The target was a YdhG-like domain-containing protein.

Target sequence: MPAPKVASVEEFFARLDDVQRPHVEALRALSLEAAEGTEIVEALKFNVPAYAAQTMVWTLQVFKNHCSVRFPVAFFVDRRDEAIAAGYDAIEGALKIRWDQEVPEAIVRRLLAERVDDYEAGHTAWSTPGQRTRPKT

Starting nanobody, numbered sequentially along its chain: EVQLLESGGGLVQPGGSLRLSCAASGRTLSNNLMAWFRQAPGKERELVSEIFDDGITYYADSVKGRFTISRDNSKNTLYLQMNSLKPEDTAVYYCNALVFTDEDADEYWGQGTLVTVSS

Computed backbone of the complex, before any changes:
């Protein structure tokens, strides 16, 4: 079933359960910290919290078994090593945090700061050629 | 899966207009980012414009003010209105969809439609 449609970021957070809430609120706090002093603002996109200026810079997603911080593949694919070494799953466009894991706050803070710098350096588009994140079978 | 099919390309004089369409089939798209890319002879493929599901858009500097991206979700169709066309806009134009999934994002490309701007 698709997730229920929410009318706002506030409603998105209000619907989190007791396991999800501390994880996703920590990611929100880190996101707002990274956006402080920039043009990036919190908004609802794709029925989830998104951090955007002219275009989208990153999003937070919630799934049955984990939450994610999602980035453009062009930014994140080569920045996965630290999270993987720390025991987190990281696909080409997202860092995944299971509900039984702590939020890796230092890693997330660093990634968000780096993505802000990346965006401000002119990498404002989300789409890039060859954004396949899984091999075609 | 999703199949994308572009149409509307052709030969046009400088200053002219064209409207490209991209029909999506296979399944209804949701939670997706759609885009137009182009590839001119001898150049790398470049992003022209993208549109988010909430209607927020991005345009490459070279097309701002001349091109308009839009989508009609009831028809699963993406559009690119190209006005004030220049010879530099000559390229194969590709439709792209990035569909966000539970674990990843699936990327789909059309086969492309040729736009030639020549006097």
């Amino acid at each position: 079933m698709p997730a229920p449609k929410v009318a706002s970021v506030e409603e998105f957070f209000a619907r989190l359960d007791d396991v999800q809430r501390p994880h996703v609120e920590a990611l929100r706090a880190l996101s707002l910290e990274a956006a402080e002093g920039t043009e990036i603002v919190e908004a609802l996109k794709f029925n989830v919290p998104a951090y955007a200026a002219q275009t989208m810079v990153w999003t937070l997603q919630v799934f049955k078994n984990h939450c994610s911080v999602r980035f453009p593949v062009a930014f994140f694919v080569d920045r996965r090593d630290e999270a993987i070494a720390a025991g987190y799953d990281a696909i080409e466009g997202a860092l995944k945090i299971r509900w039984d894991q702590e939020v890796p706050e230092a890693i997330v803070r660093r990634l968000l700061a780096e993505r802000v710098d990346d965006y401000e350096a002119g990498h404002t588009a989300w789409s890039t050629p060859g954004q396949r994140t899984r091999p075609k079978t | 899966e999703v199949q994308l099919l572009e149409s509307g390309g052709g030969l046009v004089q400088p200053g002219g207009s064209l409207r490209l369409s991209c029909a999506a089939s296979g399944r209804t798209l949701s939670n997706n980012l759609m885009a137009w890319f182009r590839q001119a002879p001898g150049k790398e493929r470049e992003l022209v414009s993208e549109i988010f599901d909430d209607g927020i858009t991005y345009y490459a500097d070279s097309v701002k003010g001349r091109f308009t991206i839009s989508r009609d979700n009831s028809k699963n169709t993406l559009y690119l209105q190209m006005n004030s066309l220049k010879p530099e806009d000559t390229a194969v134009y590709y439709c792209n969809a990035l569909v966000f999934t539970d674990e990843d994002a699936d990327e789909y490309w059309g086969q492309g439609t040729l736009v030639t701007v020549s006097s």

All structures and binding outcomes here were computational predictions, and none came from an assay.

The first step put leucine in place of the binder's Glu50, valine in place of Thr101 and aspartate in place of Ala105. Glu50 had hydrogen-bonded to target Trp126 and Ser127, Thr101 had grazed target Phe63 and Arg70, and Ala105's backbone had bonded to target Thr133. For the binder carrying these swaps, predicted association was disfavored relative to the running best, the starting design. No reliable pose emerged, and no single swap could be blamed.

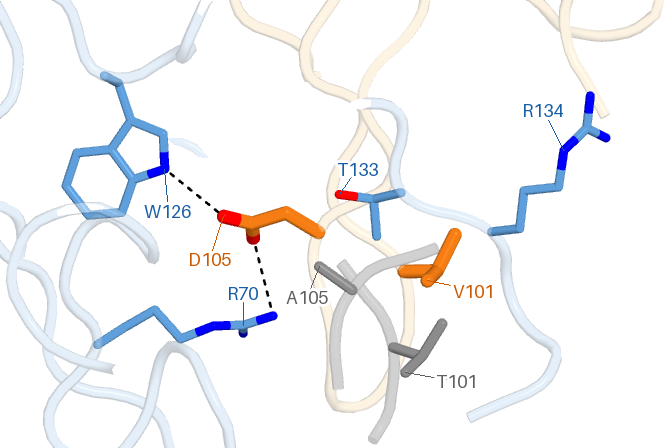
Aspartate in place of Ala105 and valine in place of Thr101 (old side chains gray, new orange), with target Arg70, Trp126, Thr133 and Arg134 (blue). Each close-up shows one of several predicted models, with close polar atoms joined by dashes; a bond that most other predictions lack is treated as absent in the text.

Next came glutamine in place of Glu103, a CDR3 residue salt-bridged to target Lys96. The binder bearing it was predicted to perform like the running best, and was not kept. Gln103 found no lasting partner, suggesting that the salt bridge had contributed little.

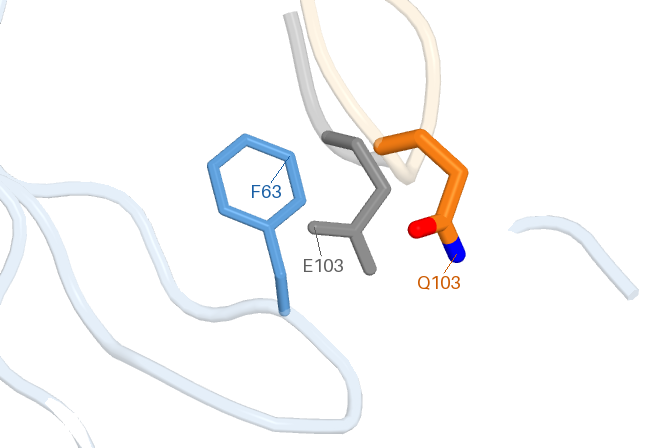
Glutamine in place of Glu103 near target Phe63, with the old binder overlaid on the new pose.

The following step combined serine in place of Asp53, isoleucine in place of Thr57 and tyrosine in place of Asp102. Asp53 had rested on target Phe46 and hydrogen-bonded to its backbone, Thr57 had brushed target Thr55, and Asp102 had met target Phe63. Relative to the running best, the swaps weakened the modelled association and were dropped. Ser53 only skimmed Phe46, Ile57 held no contact, and Tyr102 lay against target Met1 and Lys64. The looser hold on Phe46 was one possible cause.

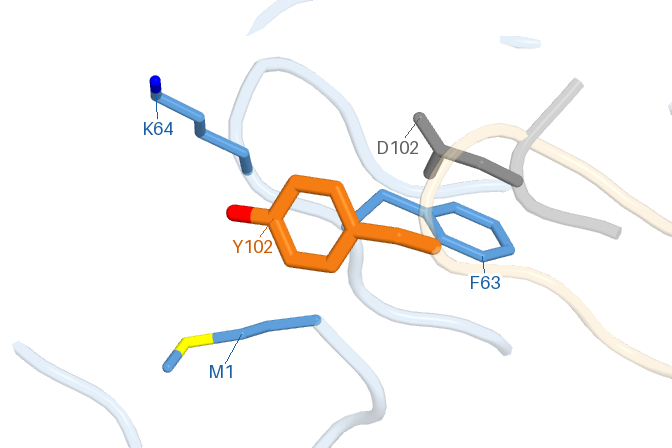
Tyrosine in place of Asp102, with target Met1, Phe63 and Lys64.

Isoleucine was then tried in place of Phe100, which lay against target Phe46 and Arg70 from CDR3. The predicted interaction was essentially unaffected, and phenylalanine stayed. Ile100 retained Phe46 but not Arg70, so a nonaromatic hydrophobic side chain seemed sufficient.

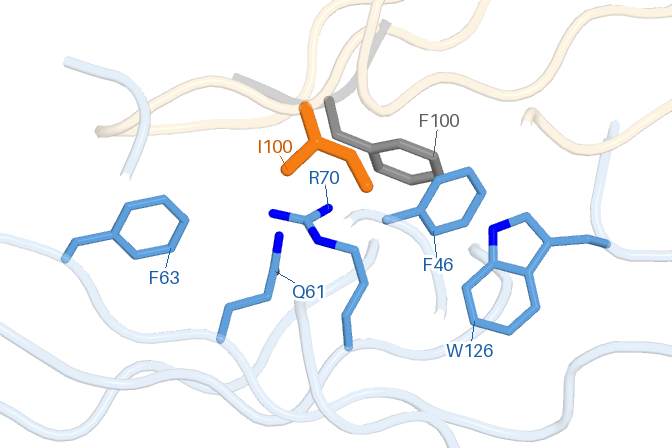
Isoleucine in place of Phe100, with target Phe46, Arg70 and Trp126.

Another CDR3 swap put glutamate in place of Asp106, the salt-bridge partner of target Arg134. Applied to the running best, it was computed to be binding-neutral and was not adopted. Glu106 preserved the bridge and leaned on the arginine, whose flexibility probably accommodated either acid.

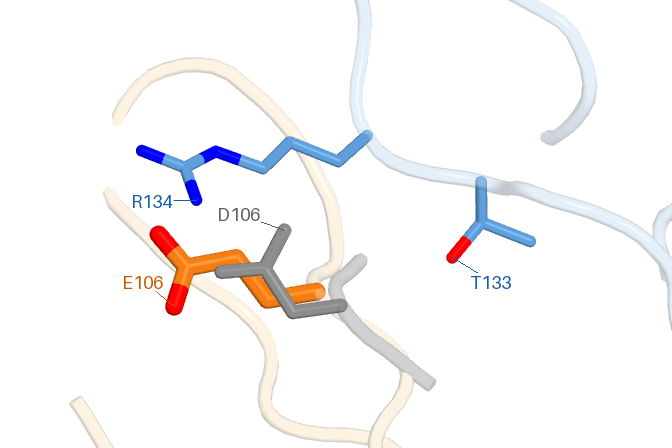
Glutamate in place of Asp106, with target Thr133 and Arg134.

In CDR1, glutamate went in place of Ala35, which had just reached target Ser127. According to the prediction, this variant bound worse than the running best, so alanine stayed. Glu35 hydrogen-bonded to Ser127, but the pose moved and binder Glu50 lost its hold on target Trp126. A larger, charged group may have crowded or repelled Glu50.

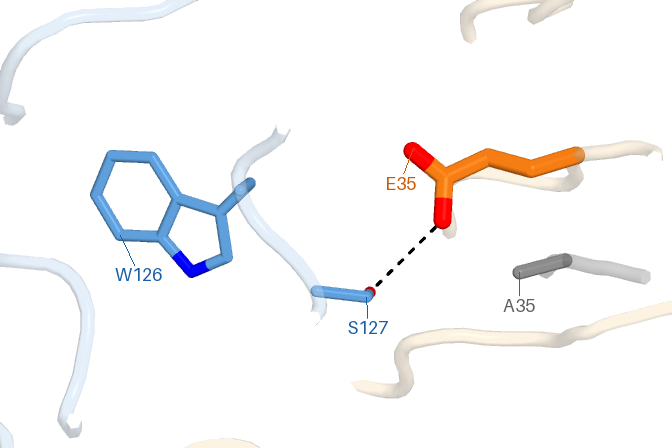
Glutamate in place of Ala35, with target Trp126 and Ser127.

Valine was next placed in CDR2, in place of Glu50, which had hydrogen-bonded to the target backbone at Trp126 and Ser127 and to the serine's side chain. For this binder, predicted association was disfavored relative to the running best, which stood. Val50 made no persistent contact, the pose changed, and binder Phe37 left target Thr128 and Pro129. Valine cannot form those bonds, which likely anchored this target loop.

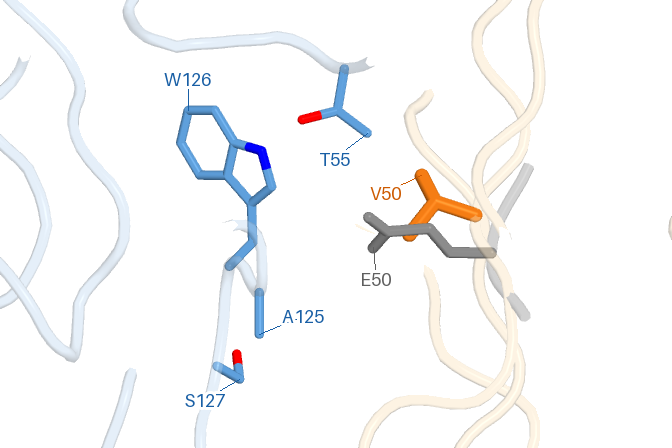
Valine in place of Glu50, with target Ala125, Trp126 and Ser127.

The next step put tyrosine in place of Glu107, a CDR3 residue that had touched target Gly130 and Gln131 and hydrogen-bonded to the latter's backbone. The binder bearing it far outperformed the running best in the prediction and replaced it. Tyr107 lay against target Val73 and Gln131 and hydrogen-bonded to target Trp126. Its ring plausibly covered hydrophobic surface on the helical Val73 that suited glutamate poorly.

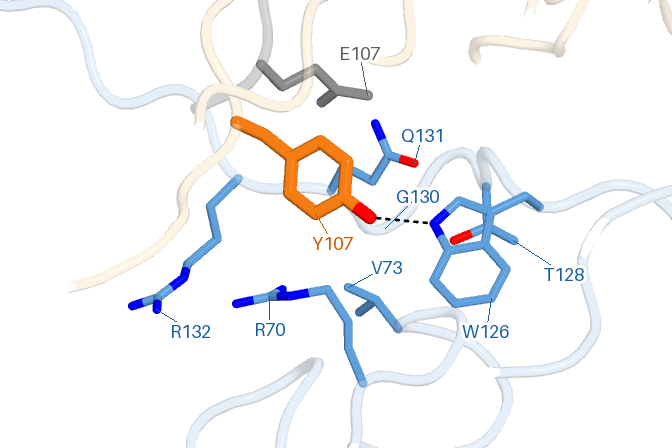
Tyrosine in place of Glu107, with target Val73, Trp126, Gly130 and Gln131.

On that background, threonine went in place of Asp106, still salt-bridged to target Arg134. Relative to the running best, the swap did not appreciably alter predicted association and was left out. Thr106 touched Arg134 without the charge pairing, while binder Asp104 gained a bridge to target Arg70, perhaps compensating.

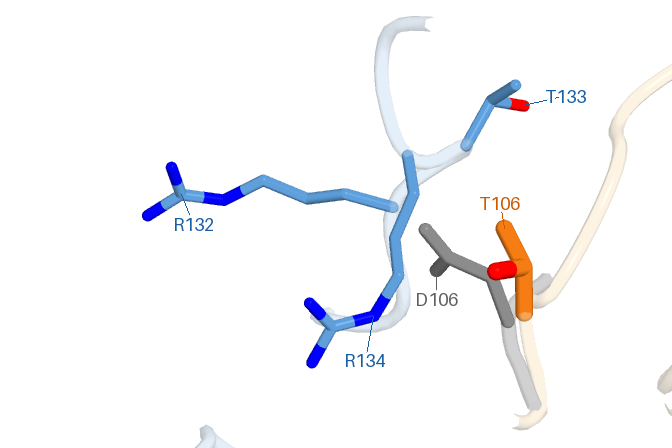
Threonine in place of Asp106, with target Arg132, Thr133 and Arg134.

Aspartate followed in place of Glu103, which by now only brushed target Phe63 and His66. The modelled interaction was about unchanged, so the running best stood. Asp103 hydrogen-bonded to His66 through its own backbone, and side-chain length appeared unimportant.

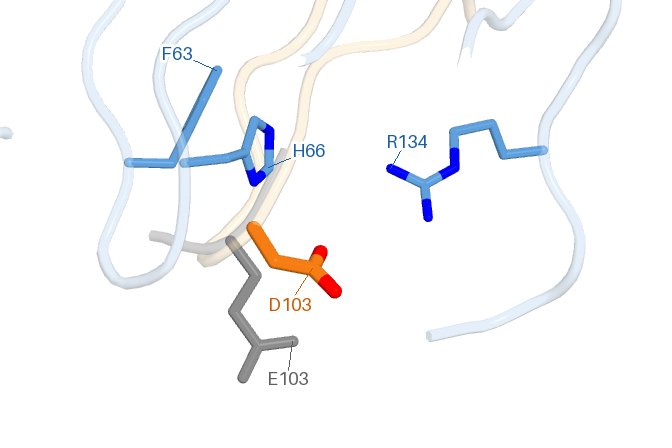
Aspartate in place of Glu103, with target Phe63, His66 and Arg134.

Isoleucine was then put in place of Glu50, still hydrogen-bonded to target Trp126 and Ser127. Applied to the running best, it strongly disfavored predicted binding and was discarded. No dependable pose was found. As with valine, a hydrocarbon side chain presumably could not replace the carboxylate's bonds to the loop.

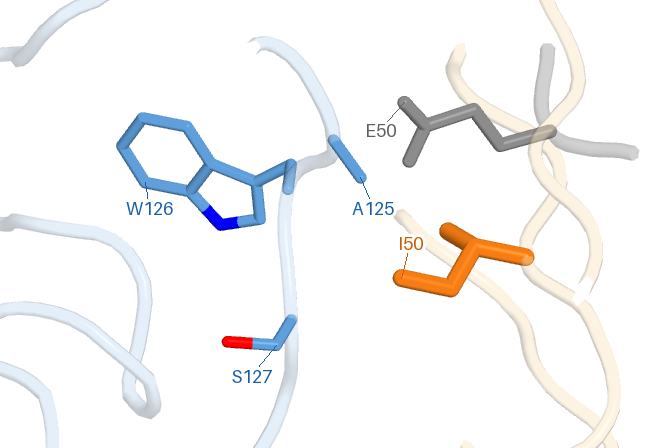
Isoleucine in place of Glu50, with target Ala125, Trp126 and Ser127.

A combined step put glycine in place of Leu33, leucine in place of Ala105 and glutamine in place of Tyr108. Leu33 had sat against target Phe46 and Trp126, Ala105's backbone had bonded to target Arg70, and Tyr108 had lacked a stable partner. According to the prediction, the variant bound worse than the running best, and it was dropped. Gly33 scarcely reached Phe46, Leu105 rested on Arg70, and Gln108 stayed unengaged. Lost hydrophobic contact at binder position 33 was a plausible cause, though not an isolated one.

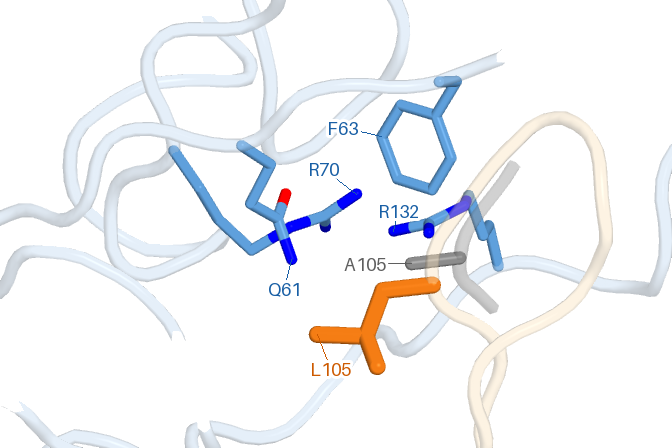
Leucine in place of Ala105, with target Gln61, Phe63, Arg70 and Arg132.

Phenylalanine alone was tried in place of Leu33, the CDR1 contact for target Phe46 and Trp126. For the binder carrying it, computed association was disfavored relative to the running best, so leucine remained. Phe33 touched both rings and target Ser127, but binder Phe100 lost target Gln61. The larger side chain may have disturbed its neighbors in a space better sized for leucine.

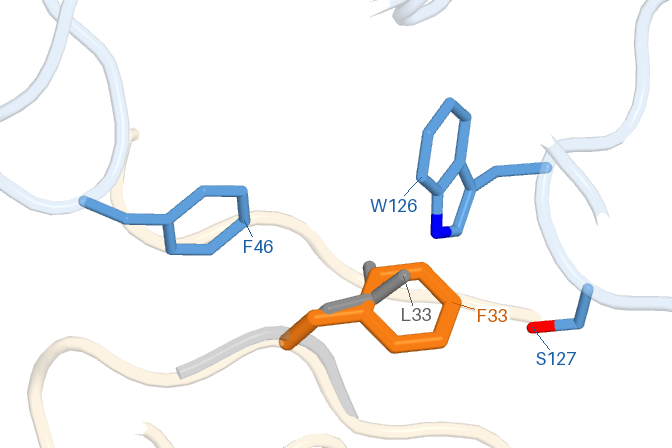
Phenylalanine in place of Leu33, with target Phe46, Trp126 and Ser127.

Next door, alanine went in place of Asn32, which had grazed target Phe46. The binder bearing it was predicted to outperform the running best and was carried forward. Ala32 likewise only grazed Phe46. Elsewhere, binder Phe100 regained target Arg70, while the losses included the bond from binder Tyr107 to target Trp126. The contacts did not explain the gain.

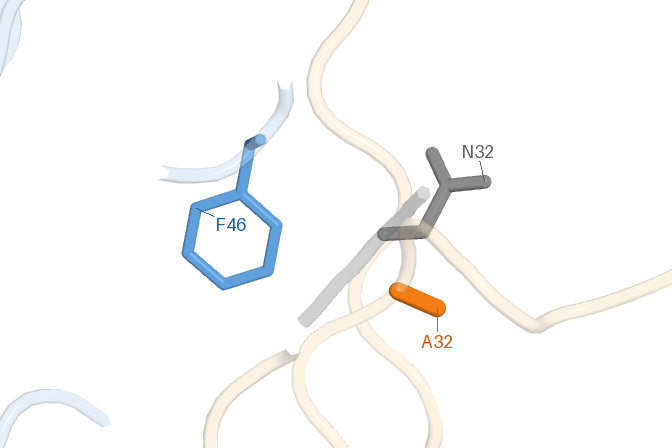
Alanine in place of Asn32, with target Phe46.

CDR3 then received valine in place of Leu98, aspartate in place of Thr101 and threonine in place of Asp106. Leu98 had skimmed target Trp126, Thr101 had brushed target Phe63 and Arg70, and Asp106 had paired with target Arg134. Relative to the running best, the swaps strengthened predicted association, and all were kept. Their own contacts were faint: Val98 with target Arg70, Trp126 and Ser127, Asp101 with target Gln61 and Phe63, and Thr106 with Arg70. However, binder Val99 gained a backbone hydrogen bond to Arg70, and binder Phe100 reached target Met56. CDR3 may have settled more snugly, though no single swap could be credited.

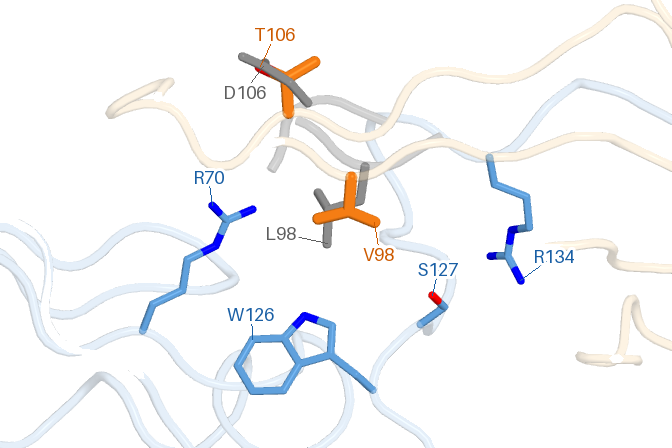
Threonine in place of Asp106 and valine in place of Leu98, with target Arg70, Trp126, Ser127 and Arg134.

In CDR2, threonine was put in place of Phe52, which had covered target Phe46, Thr55 and Met56. The predicted interaction suffered, and the running best stood. Thr52 retained only Phe46, whose backbone lost a hydrogen bond with binder Asn31. Threonine was probably too small to span this patch.

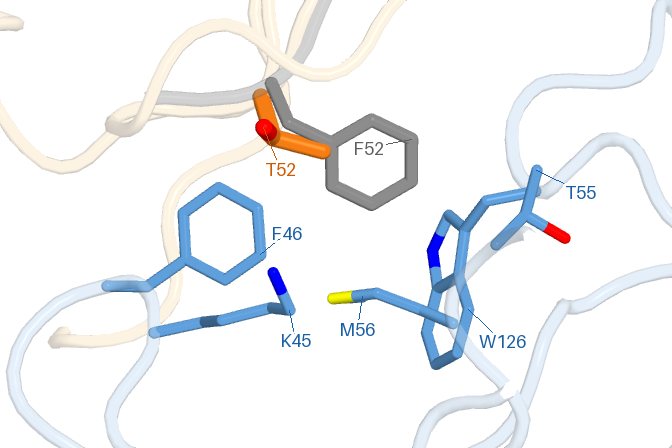
Threonine in place of Phe52, with target Phe46, Thr55 and Met56.

Also in CDR2, leucine went in place of Ile56, which had lightly touched target Lys45 and Gln54. Applied to the running best, the swap was predicted to be binding-neutral and was not kept. Leu56 settled against Gln54 and binder Tyr58 met target Thr55, apparently adding little.

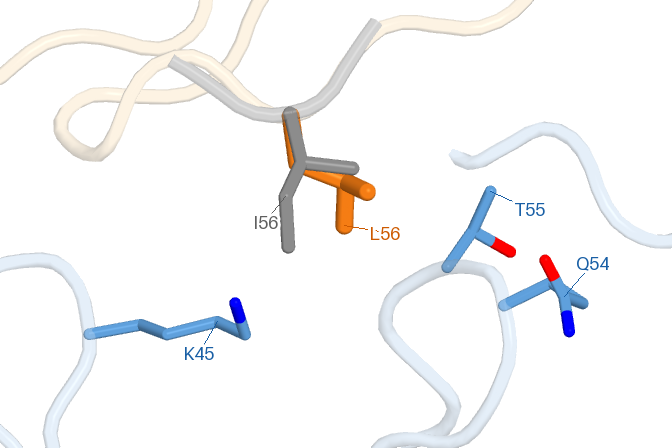
Leucine in place of Ile56, with target Lys45, Gln54 and Thr55.

The best design overall carried Ala32, Val98, Asp101, Thr106 and Tyr107. It was predicted to bind far better than the start, with a confidently modelled interface.

Final sequence: EVQLLESGGGLVQPGGSLRLSCAASGRTLSNALMAWFRQAPGKERELVSEIFDDGITYYADSVKGRFTISRDNSKNTLYLQMNSLKPEDTAVYYCNAVVFDDEDATYYWGQGTLVTVSS

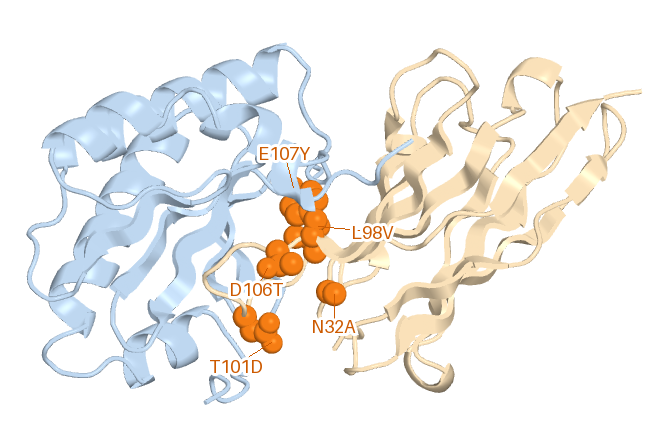
The final complex, with the target pale blue, the binder pale orange and side chains that differ from the start as orange spheres.

The predictions favored a binder that held the target's loops around Phe46 and Trp126. They preferred glutamate at binder position 50 for hydrogen bonds to target Trp126 and Ser127, a medium-sized leucine at 33 against the target's aromatic rings, and a broad phenylalanine at 52 across target Phe46, Thr55 and Met56. Tyrosine at 107, against target Val73, gave the largest gain, and position 100 accepted either hydrophobic residue tried. Alanine at 32 and the combined swaps at 98, 101 and 106 helped for less certain reasons. In the final model, the binder's Asn31 and Asp53 also bonded to the Phe46 backbone, and its framework Phe37 supported target Ser127 through Pro129.

The predictions disfavored aliphatic side chains at binder position 50, glutamate at 35, a bulky ring at 33 and a small side chain at 52. The salt bridges from positions 103 and 106 appeared dispensable, and an added hydrogen bond did not pay when it came with a loosened Glu50 anchor.